The target was ribonuclease P protein component from Pseudomonadota, possibly a single domain of it: MVISKKIYHSSYSSIFFDDDSPDLKLKIVVKKKDYSLAVQRNKIKRWIREIFNKNLLNNGYVVVVRSGFLETGFKNISSDFQTALDNFVKGR

The starting antibody Fv, numbered sequentially along each chain, was: VH: QVQLVESGGGLVKPGGSLRLSCAASGFTFSSYAMSWVRQAPGKGLEWVGRIRRKKEGSTTDYAAPVKGRFTFSRDDSKNTLYLQMSSLKTEDTALYYCTTELSLLEISPYSPQYWGQGTLVTVSS VL: DIQMTQSPSSLSASVGDRVTITCRASQSVYELLNWYQQKPGKAPKFLIYALLGPQGGVPSRFRGSGSGTDFTLTISSLQPEDFATYYCQQMFVLPYTFGQGTKVEIK

In silico complex, binder last:
């Protein structure tokens, strides 16, 4: 049975897991059309890496970032991601 | 130069068998899952199946119309993908392409999915 | 299986026209959709990830948009080399199904 790739989805972000490459490190997709400044994109990546490192998660995950990510704020994003990651890890 | 070169296509009667090969060069073949995609004459593209890397046990998944009749295999030492076809039907008539099949973590603007030129299989009485 | 339906099946256009091709999935595939170009007698050529944008070397006149079930490929100013058949393909769940294709012909 193929496991659903989707872990989390909202207007500002999605998280996927791909068991076809569980050995490849976390991939963060943030497009210049959504965040044109490199400093913004780097800040987004630092927030996401912090959340994943805190959970000891890395390989096989893809995080897609959309407009509204920074405006949502680290605290809210961390809470949303934590709930979804906890459910995904528990159900494995 | 990345190349995927299919061979082994030809004319075969219904119920027959045929083995296709796809020779890879110019990239690390063992690092990629591989797929077959077919195209009946004048028709669209149809995903046939995929074979995963050796490190995932070379497990396979097939589209429903070919399941039980087609078998994928790979020989990483020869950089070659194989498609063994049996119990062939006229609806299997198509140009067969081999491709790399990239996971979400492998896709990139800088490293494309690779395609061969195809080998024609004609199943006709 | 996720069905991918392209619209229109074919179109005729002149050089310089803006061309819009749509792809609808029978259920959400999120951003996990690819676009391909195929010229007669040639293998398909990868064009655009909905997730990542265009492949390197793809002219800027090609643009993909959409997510979920509805996706659009736009060619902003059609060139002679763009007359081809275009396919979408979802990569969310196996089997990774293609649309039936959209043939773009010269008027």
């Amino acid at each position: 049975m193929v496991i659903s790739k989707k872990i989390y989805h909202s207007s500002y972000s999605s998280i996927f897991f791909d068991d076809d490459s569980p050995d490849l490190k976390l991939k963060i997709v943030v497009k210049k059309k959504d965040y044109s400044l490199a400093v913004q994109r780097n800040k987004i990546k630092r927030w996401i890496r912090e959340i994943f490192n805190k959970n000891l998660l890395n390989n096989g995950y893809v995080v897609v970032v959309r407009s509204g990510f920074l405006e949502t704020g680290f605290k809210n994003i961390s809470s949303d991601f934590q709930t979804a990651l906890d459910n995904f890890v528990k159900g494995r | 130069q990345v190349q995927l070169v299919e061979s082994g296509g030809g004319l075969v009667k219904p119920g027959g068998s045929l083995r296709l090969s796809c020779a890879a060069s110019g990239f690390t073949f063992s690092s990629y899952a591989m797929s077959w995609v077919r195209q009946a004459p004048g028709k669209g593209l149809e995903w046939v199946g995929r074979i995963r890397r050796k490190k995932e046990g070379s497990t396979t998944d097939y589209a429903a119309p070919v399941k039980g009749r087609f078998t994928f295999s790979r020989d990483d030492s020869k950089n070659t993908l194989y498609l063994q076809m049996s119990s062939l039907k006229t609806e299997d008539t198509a140009l067969y392409y081999c491709t790399t099949e990239l996971s979400l973590l492998e896709i990139s603007p800088y490293s494309p999915q690779y395609w061969g030129q195809g080998t024609l299989v004609t199943v006709s009485s | 299986d996720i069905q991918m339906t392209q619209s229109p099946s074919s179109l005729s256009a002149s050089v310089g026209d803006r061309v819009t091709i749509t792809c609808r999935a029978s259920q959400s595939v999120y951003e996990l959709l690819n676009w391909y170009q195929q010229k007669p007698g040639k293998a398909p050529k990868f064009l655009i990830y909905a997730l990542l944008g265009p492949q390197g070397g793809v002219p800027s006149r090609f643009r993909g948009s959409g997510s979920g079930t509805d996706f659009t490929l736009t060619i902003s100013s059609l060139q002679p080399e763009d007359f081809a058949t275009y396919y979408c393909q979802q990569m969310f769940v196996l089997p990774y199904t293609f649309g039936q294709g959209t043939k773009v012909e010269i008027k």

All structures and statements about binding here come from computation, and none from experiment.

The first trial made heavy L105W in the starting design, which served as the reference. This CDR-H3 leucine had rested against target L24, G60 and V62. Computed binding went down sharply, and the variant could not be placed on the target with confidence. The large, rigid indole was probably too bulky for the space that leucine filled.

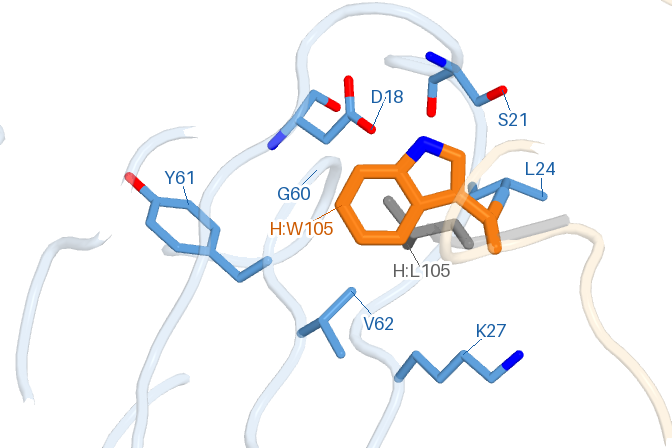
Heavy L105W near target L24, G60 and V62, with the old side chain in gray, the new one in orange and target residues in blue. In every panel, a dashed line is a polar contact in that particular model; the discussion ignores those that don't recur across predictions.

Trial 2 tested light Y30R, replacing a CDR-L1 tyrosine that lay against target K6, H9 and F16. Predicted binding was greatly reduced, and no reliable binding geometry emerged. Arginine removed a flat ring and brought positive charge close to target K6, and either change could have been costly.

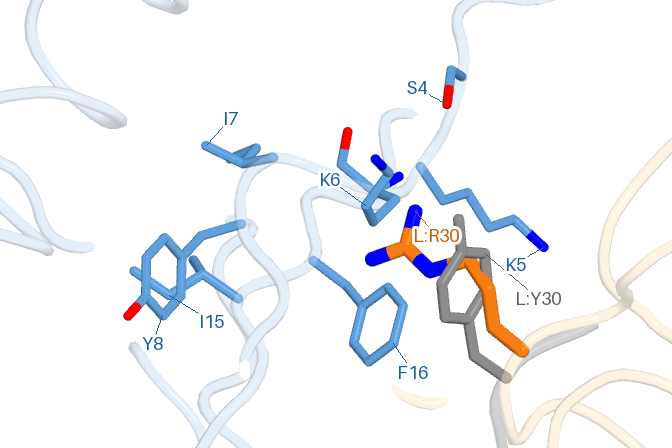
Light Y30R, overlaid on the reference pose, with target K5, K6 and F16.

Trial 3 combined light Y30F + L94I + Y96W. Light Y30 had contacted target K6, H9 and F16, light L94 had grazed target V2, and light Y96 had hydrogen-bonded to target K5. The set was predicted to be harmless, with no clear gain, and was not kept. Light F30 preserved the tyrosine's packing, suggesting that the ring mattered more than its hydroxyl. Light I94 and W96 both reached target I3, and light I94 also met target M1, perhaps offsetting hydrogen bonds lost at target K5.

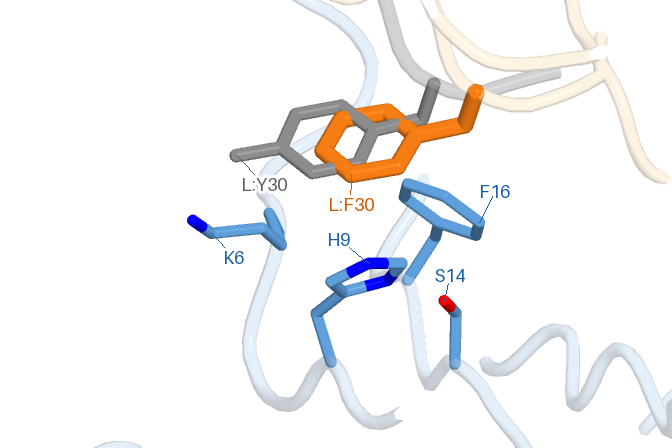
Light Y30F with target K6, H9, S14 and F16.

Trial 4 introduced heavy S103A + L105F together with light Y30L. Heavy S103 had touched target D20 and hydrogen-bonded to target S21, while heavy L105 and light Y30 held their original packing. By the model, the variant was much less likely to bind. Heavy A103 lacked the hydroxyl needed for that bond, and heavy F105 met target K27 and V62 but lost L24 and G60. Heavy L104 also lost its contact with target F16 and its backbone bond to target K27. Since light L30 kept the tyrosine's partners, a disturbed CDR-H3 was the likelier cause.

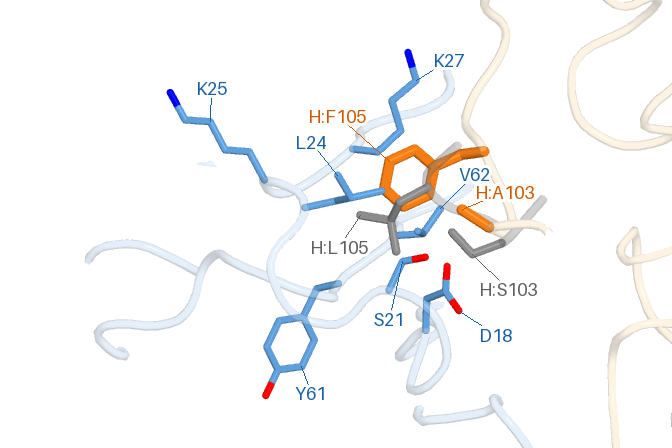
Heavy S103A + L105F with target S21, L24, K27 and V62.

In trial 5, heavy L104R + E106M was paired with light E31P. Heavy L104 had packed against target K5, F16 and D18, with backbone hydrogen bonds to D18 and K27. Heavy E106 had only brushed target L24 and K27, and light E31 had formed a salt bridge with target R66. The combination was predicted to destabilize the complex severely, leaving its geometry uncertain. Arginine may have been repelled by target K5 and K27, while proline removed the salt bridge and constrained CDR-L1. These effects could not be separated.

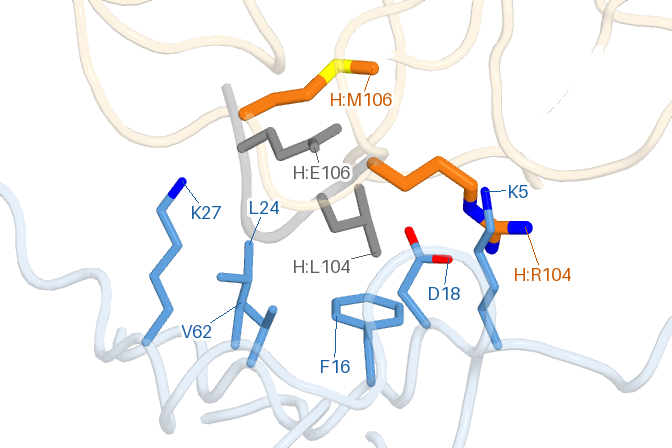
Heavy L104R + E106M, overlaid on the reference pose, with target K5, F16, D18 and K27.

Trial 6 examined light E31G alone, removing the side chain that paired with target R66. Computed binding went down steeply, and the model found no dependable pose. Loss of the charge pair was the simplest explanation, although glycine could also have loosened the loop.

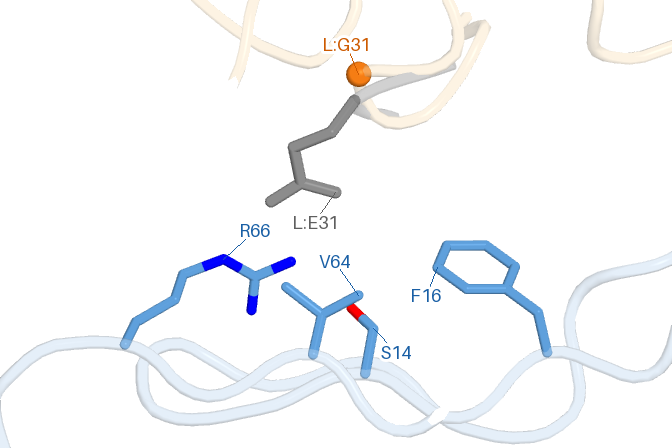
Light E31G, overlaid on the reference pose, with target S14, V64 and R66.

Trial 7 placed heavy L105M at the site lined by target L24, G60 and V62. Predicted binding was reduced. Methionine retained those partners, extended to target D18, S21, K25 and K27, and made backbone hydrogen bonds to D18 and K27. Elsewhere, heavy L104 lost target K5 and light L51 lost its backbone bond to target K31. The contacts did not clearly explain the decline, though confining a flexible side chain may have carried a cost.

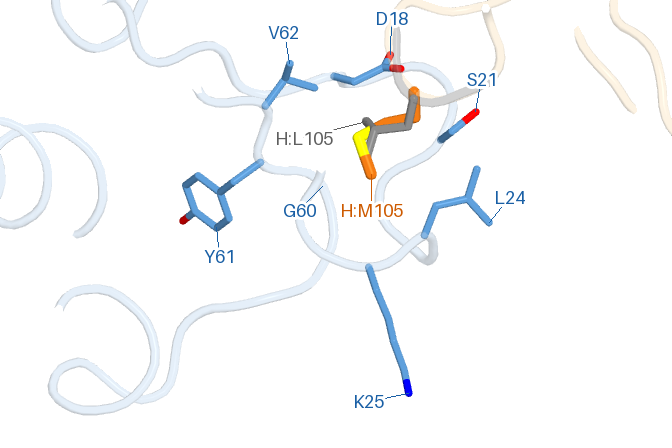
Heavy L105M with target D18, S21, L24, G60 and V62.

Trial 8 made heavy R50Y + E106Q and light E31S. Heavy R50 and light E31 had formed salt bridges with target D20 and R66, respectively, whereas heavy E106 had hardly touched the target. The mutations were predicted to be very harmful. The antibody shifted on the target, heavy Y50 offered only a hydrogen bond to target D20, light S31 made no lasting contact, and heavy Q106 remained peripheral. Neutral polar groups apparently could not replace the charge pairs.

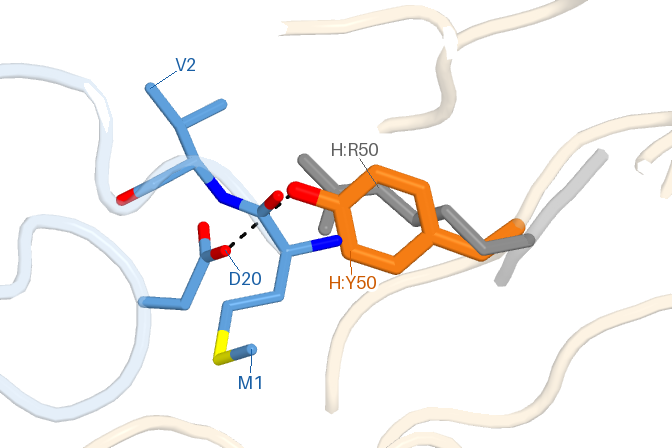
Heavy R50Y with target M1, V2 and D20.

Trial 9 tested heavy E56N in CDR-H2, where the glutamate had sat near the like charge of target D23. Predicted binding was improved, and this variant became the reference. Asparagine lay against target D20 and hydrogen-bonded to its backbone, while CDR-H3 gained hydrogen bonds to target D18. Removing a negative charge beside this acidic target loop probably relieved repulsion.

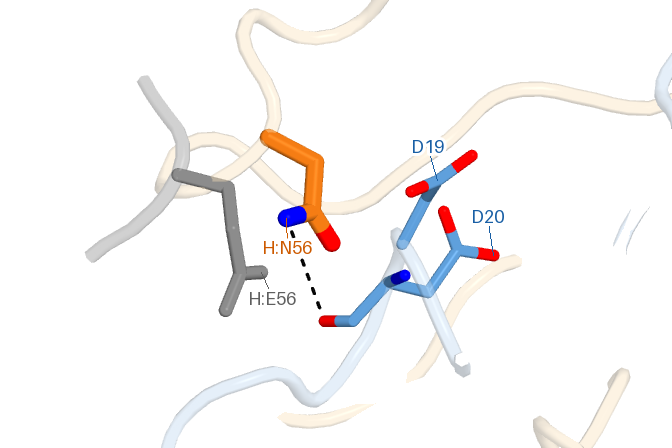
Heavy E56N with target D19 and D20.

Trial 10 applied heavy N56D + L104H and light A50Y to the new reference. Heavy N56 had contacted target D20, and heavy L104 had packed against target F16 and V62, its backbone bonded to D18 and K27. The backbone of light A50 had bonded to target K31. Computed binding went down by a wide margin, with no trustworthy pose. Aspartate restored negative charge near the acidic loop, histidine put a polar ring on a hydrophobic patch, and tyrosine added considerable bulk. Any of these could have contributed.

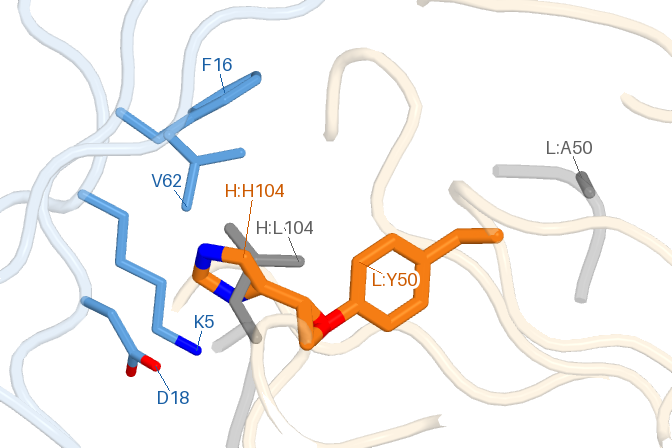
Heavy L104H and light A50Y with target K5, F16, D18 and V62.

Trial 11 combined heavy L105H + I107M with light F92E. In the reference, heavy L105 had packed against target D18, S21, L24, K27, G60 and V62, with backbone bonds to D18 and K27. Heavy I107 had made a backbone bond to target K27, and light F92 had leaned on target K6. The set was predicted to stabilize the complex and was carried forward as the reference.

Heavy H105 kept most of the leucine's packing and added hydrogen bonds to target D18 and to the backbone of target L24, K25 and Y61. The site thus appeared to be partly polar, suiting a compact ring able to donate and accept hydrogen bonds. Light E92 hydrogen-bonded to target S4 and K5 in a lysine-rich segment, where an acidic residue was a plausible fit. Heavy M107 simply kept the backbone bond, and heavy N56 lost its hold on target D20. No single mutation could be credited with the gain.

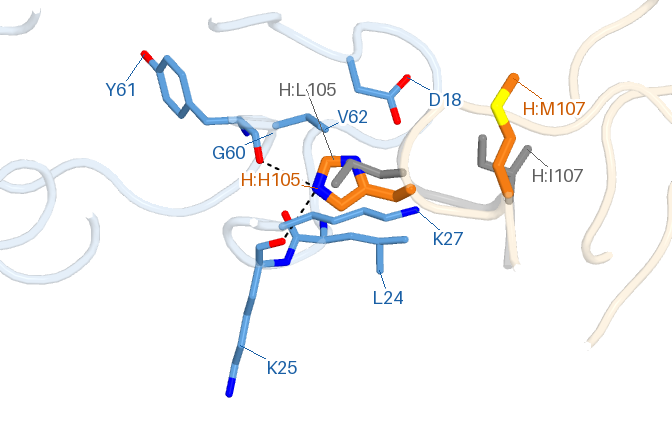
Heavy L105H + I107M with target D18, L24, K25, K27 and Y61.

Trial 12 introduced heavy N56K + S103I and light M91I. Heavy N56 had by then only skimmed target D19, D20 and P22, heavy S103 had hydrogen-bonded to target D18 and S21, and the backbone of light M91 had bonded to target K5. The model rated the variant less likely to bind. Heavy K56 and I103 both touched target D20, and light I91 kept its backbone bond. However, isoleucine could not replace the serine's hydrogen bonds, heavy L104 and H105 lost backbone bonds, and heavy R53 displaced heavy R50 as a salt-bridge partner of target D20. The missing hydroxyl may have unsettled this network.

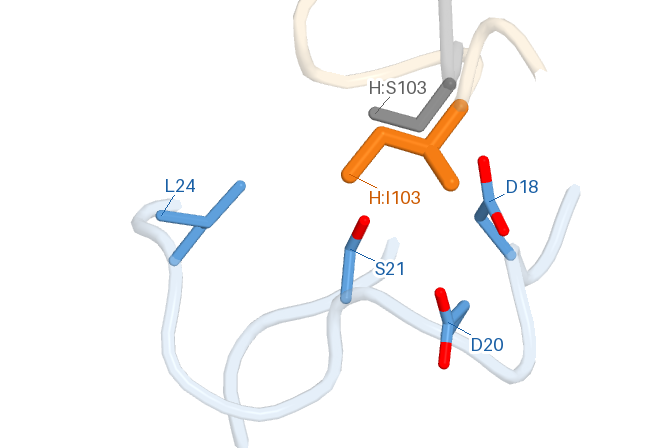
Heavy S103I with target D18, D20, S21 and L24.

Trial 13 made heavy N56G + S103H and light Y30T. Heavy N56 had been marginal, heavy S103 had bonded to target D18 and S21, and light Y30 had covered target K6, H9 and F16. Predicted binding was reduced substantially. The pose moved, heavy G56 made no stable contact, heavy H103 lay against target I3 instead, and light T30 reached only target K6. Histidine was probably too large for the serine's position, and threonine too small to stand in for a ring.

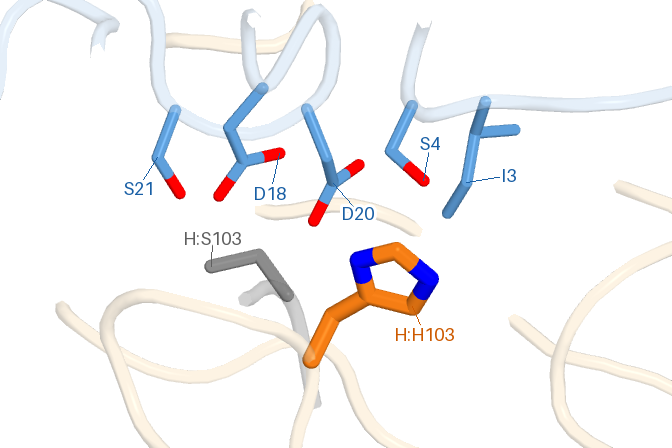
Heavy S103H with target I3, D18, D20 and S21.

Trial 14 joined heavy N56E with light L32N + A50D. Heavy N56 had lain at the edge of the acidic loop, light L32 had packed against target K5 and F16, and light A50 had made its backbone bond to target K31. The complex was predicted to be strongly destabilized, and no pose could be assigned with confidence. The glutamate reversed the favorable mutation of trial 9, and the asparagine probably weakened hydrophobic contact with target F16. The role of the aspartate was unclear.

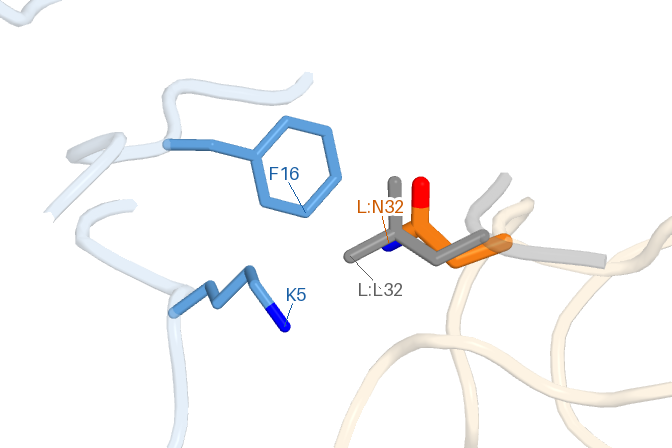
Light L32N, overlaid on the reference pose, with target K5 and F16.

Trial 15 tested heavy A33I + S103T with light L51M. Heavy A33, in CDR-H1, had made no consistent contact, heavy S103 had bonded to target D18 and S21 while touching D20, and light L51 had rested on target V64. Computed binding went up, and the variant became the reference. Heavy I33 now reached target D20, heavy T103 preserved the serine's hydrogen bonds, and light M51 stayed on target V64. A snugger fit around target D20 may have outweighed a lost salt bridge between heavy R53 and target D23, although the mutations were not tested separately.

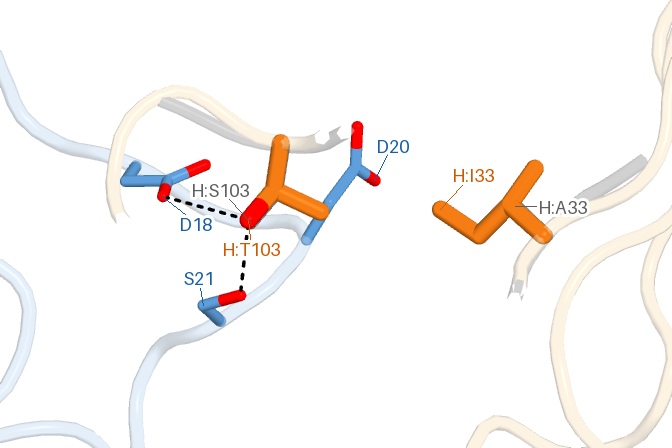
Heavy A33I + S103T with target D18, D20 and S21.

Trial 16 combined heavy L104G + H105W with light Y30Q. Heavy L104 had packed against target K5, F16 and D18, heavy H105 had bonded to target D18 and the nearby backbone, and light Y30 had lain on target K6, H9 and F16. The set was predicted to be highly harmful and gave no credible pose. Both side chains replaced at target F16 had presumably supplied useful packing, and tryptophan at heavy 105 had already fared poorly alone.

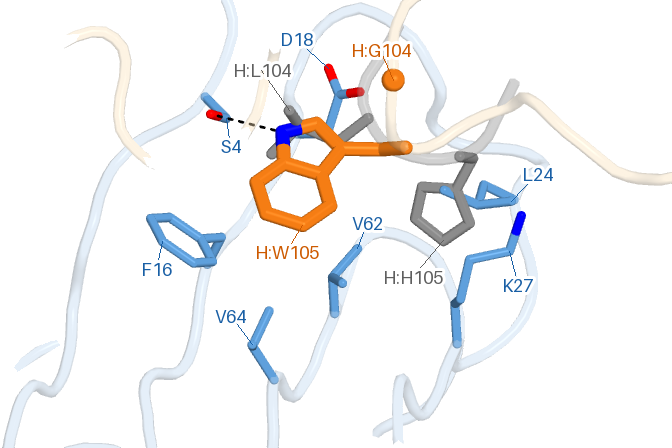
Heavy L104G + H105W, overlaid on the reference pose, with target F16, D18, L24 and V62.

Trial 17 made heavy I33V and light L32I + A50S. Heavy I33 had touched target D20, light L32 had contacted target K5 and F16, and light A50 had bonded through its backbone to target K31. Predicted binding was reduced. Both light-chain replacements kept their contacts, but the shorter heavy V33 no longer reached target D20. That loss was a plausible cause, though subtler light-chain effects could not be excluded.

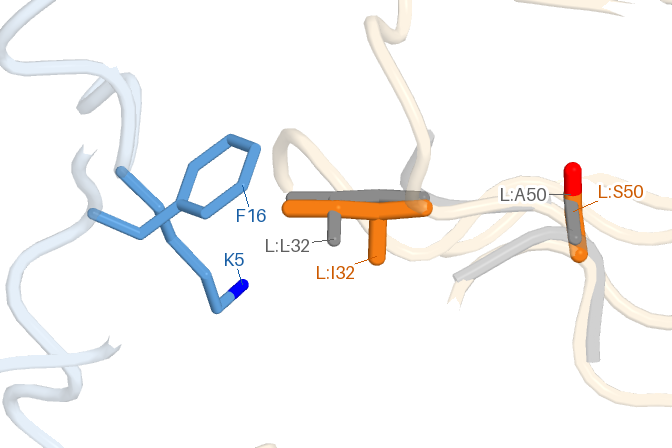
Light L32I + A50S with target K5 and F16.

The best design came from trial 15 and carried heavy A33I + E56N + S103T + L105H + I107M and light L51M + F92E. Its predicted binding was greatly improved over the start, and its interface was modelled with confidence. Its sequence was: VH: QVQLVESGGGLVKPGGSLRLSCAASGFTFSSYIMSWVRQAPGKGLEWVGRIRRKKNGSTTDYAAPVKGRFTFSRDDSKNTLYLQMSSLKTEDTALYYCTTELTLHEMSPYSPQYWGQGTLVTVSS VL: DIQMTQSPSSLSASVGDRVTITCRASQSVYELLNWYQQKPGKAPKFLIYAMLGPQGGVPSRFRGSGSGTDFTLTISSLQPEDFATYYCQQMEVLPYTFGQGTKVEIK

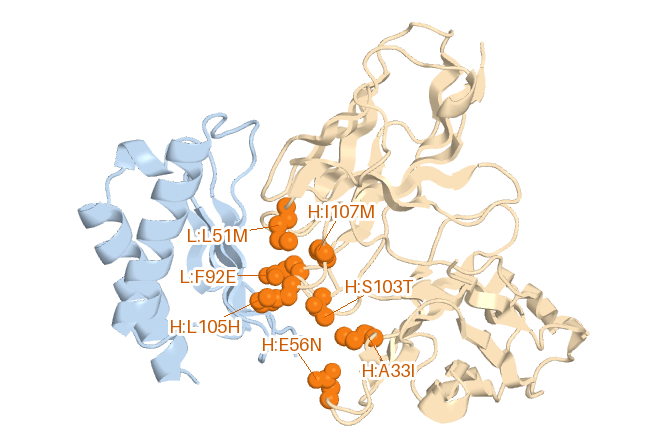
The whole final complex, with the target in pale blue, the binder in pale orange and side chains that differ from the start as orange spheres.

Overall, the predictions favored a CDR-H3 whose backbone bonded to target D18 and K27. Its preferred side chains were a small hydroxyl-bearing residue at heavy 103 for target D18 and S21, leucine at heavy 104 against target F16, and histidine at heavy 105 in the partly polar site by target L24 and V62. The acidic loop from target D19 to D23 was best met by basic heavy R50, R52 and K55, a neutral heavy 56 and isoleucine at heavy 33. In the light chain, the model favored an aromatic ring at 30 and leucine at 32 around target F16, glutamate at 31 opposite target R66, and hydrophobic residues at 51 and 52 against target V64 and V29. Glutamate at light 92, beside target S4 and K5, also belonged to a favorable set.

The predictions argued against tryptophan at heavy 105, negative charge at heavy 56, arginine at light 30 and loss of the glutamate at light 31. With less certainty, because these mutations were made only in combination, they also disfavored removing the hydroxyl at heavy 103 or the charge at heavy 50, and placing polar residues or glycine against target F16.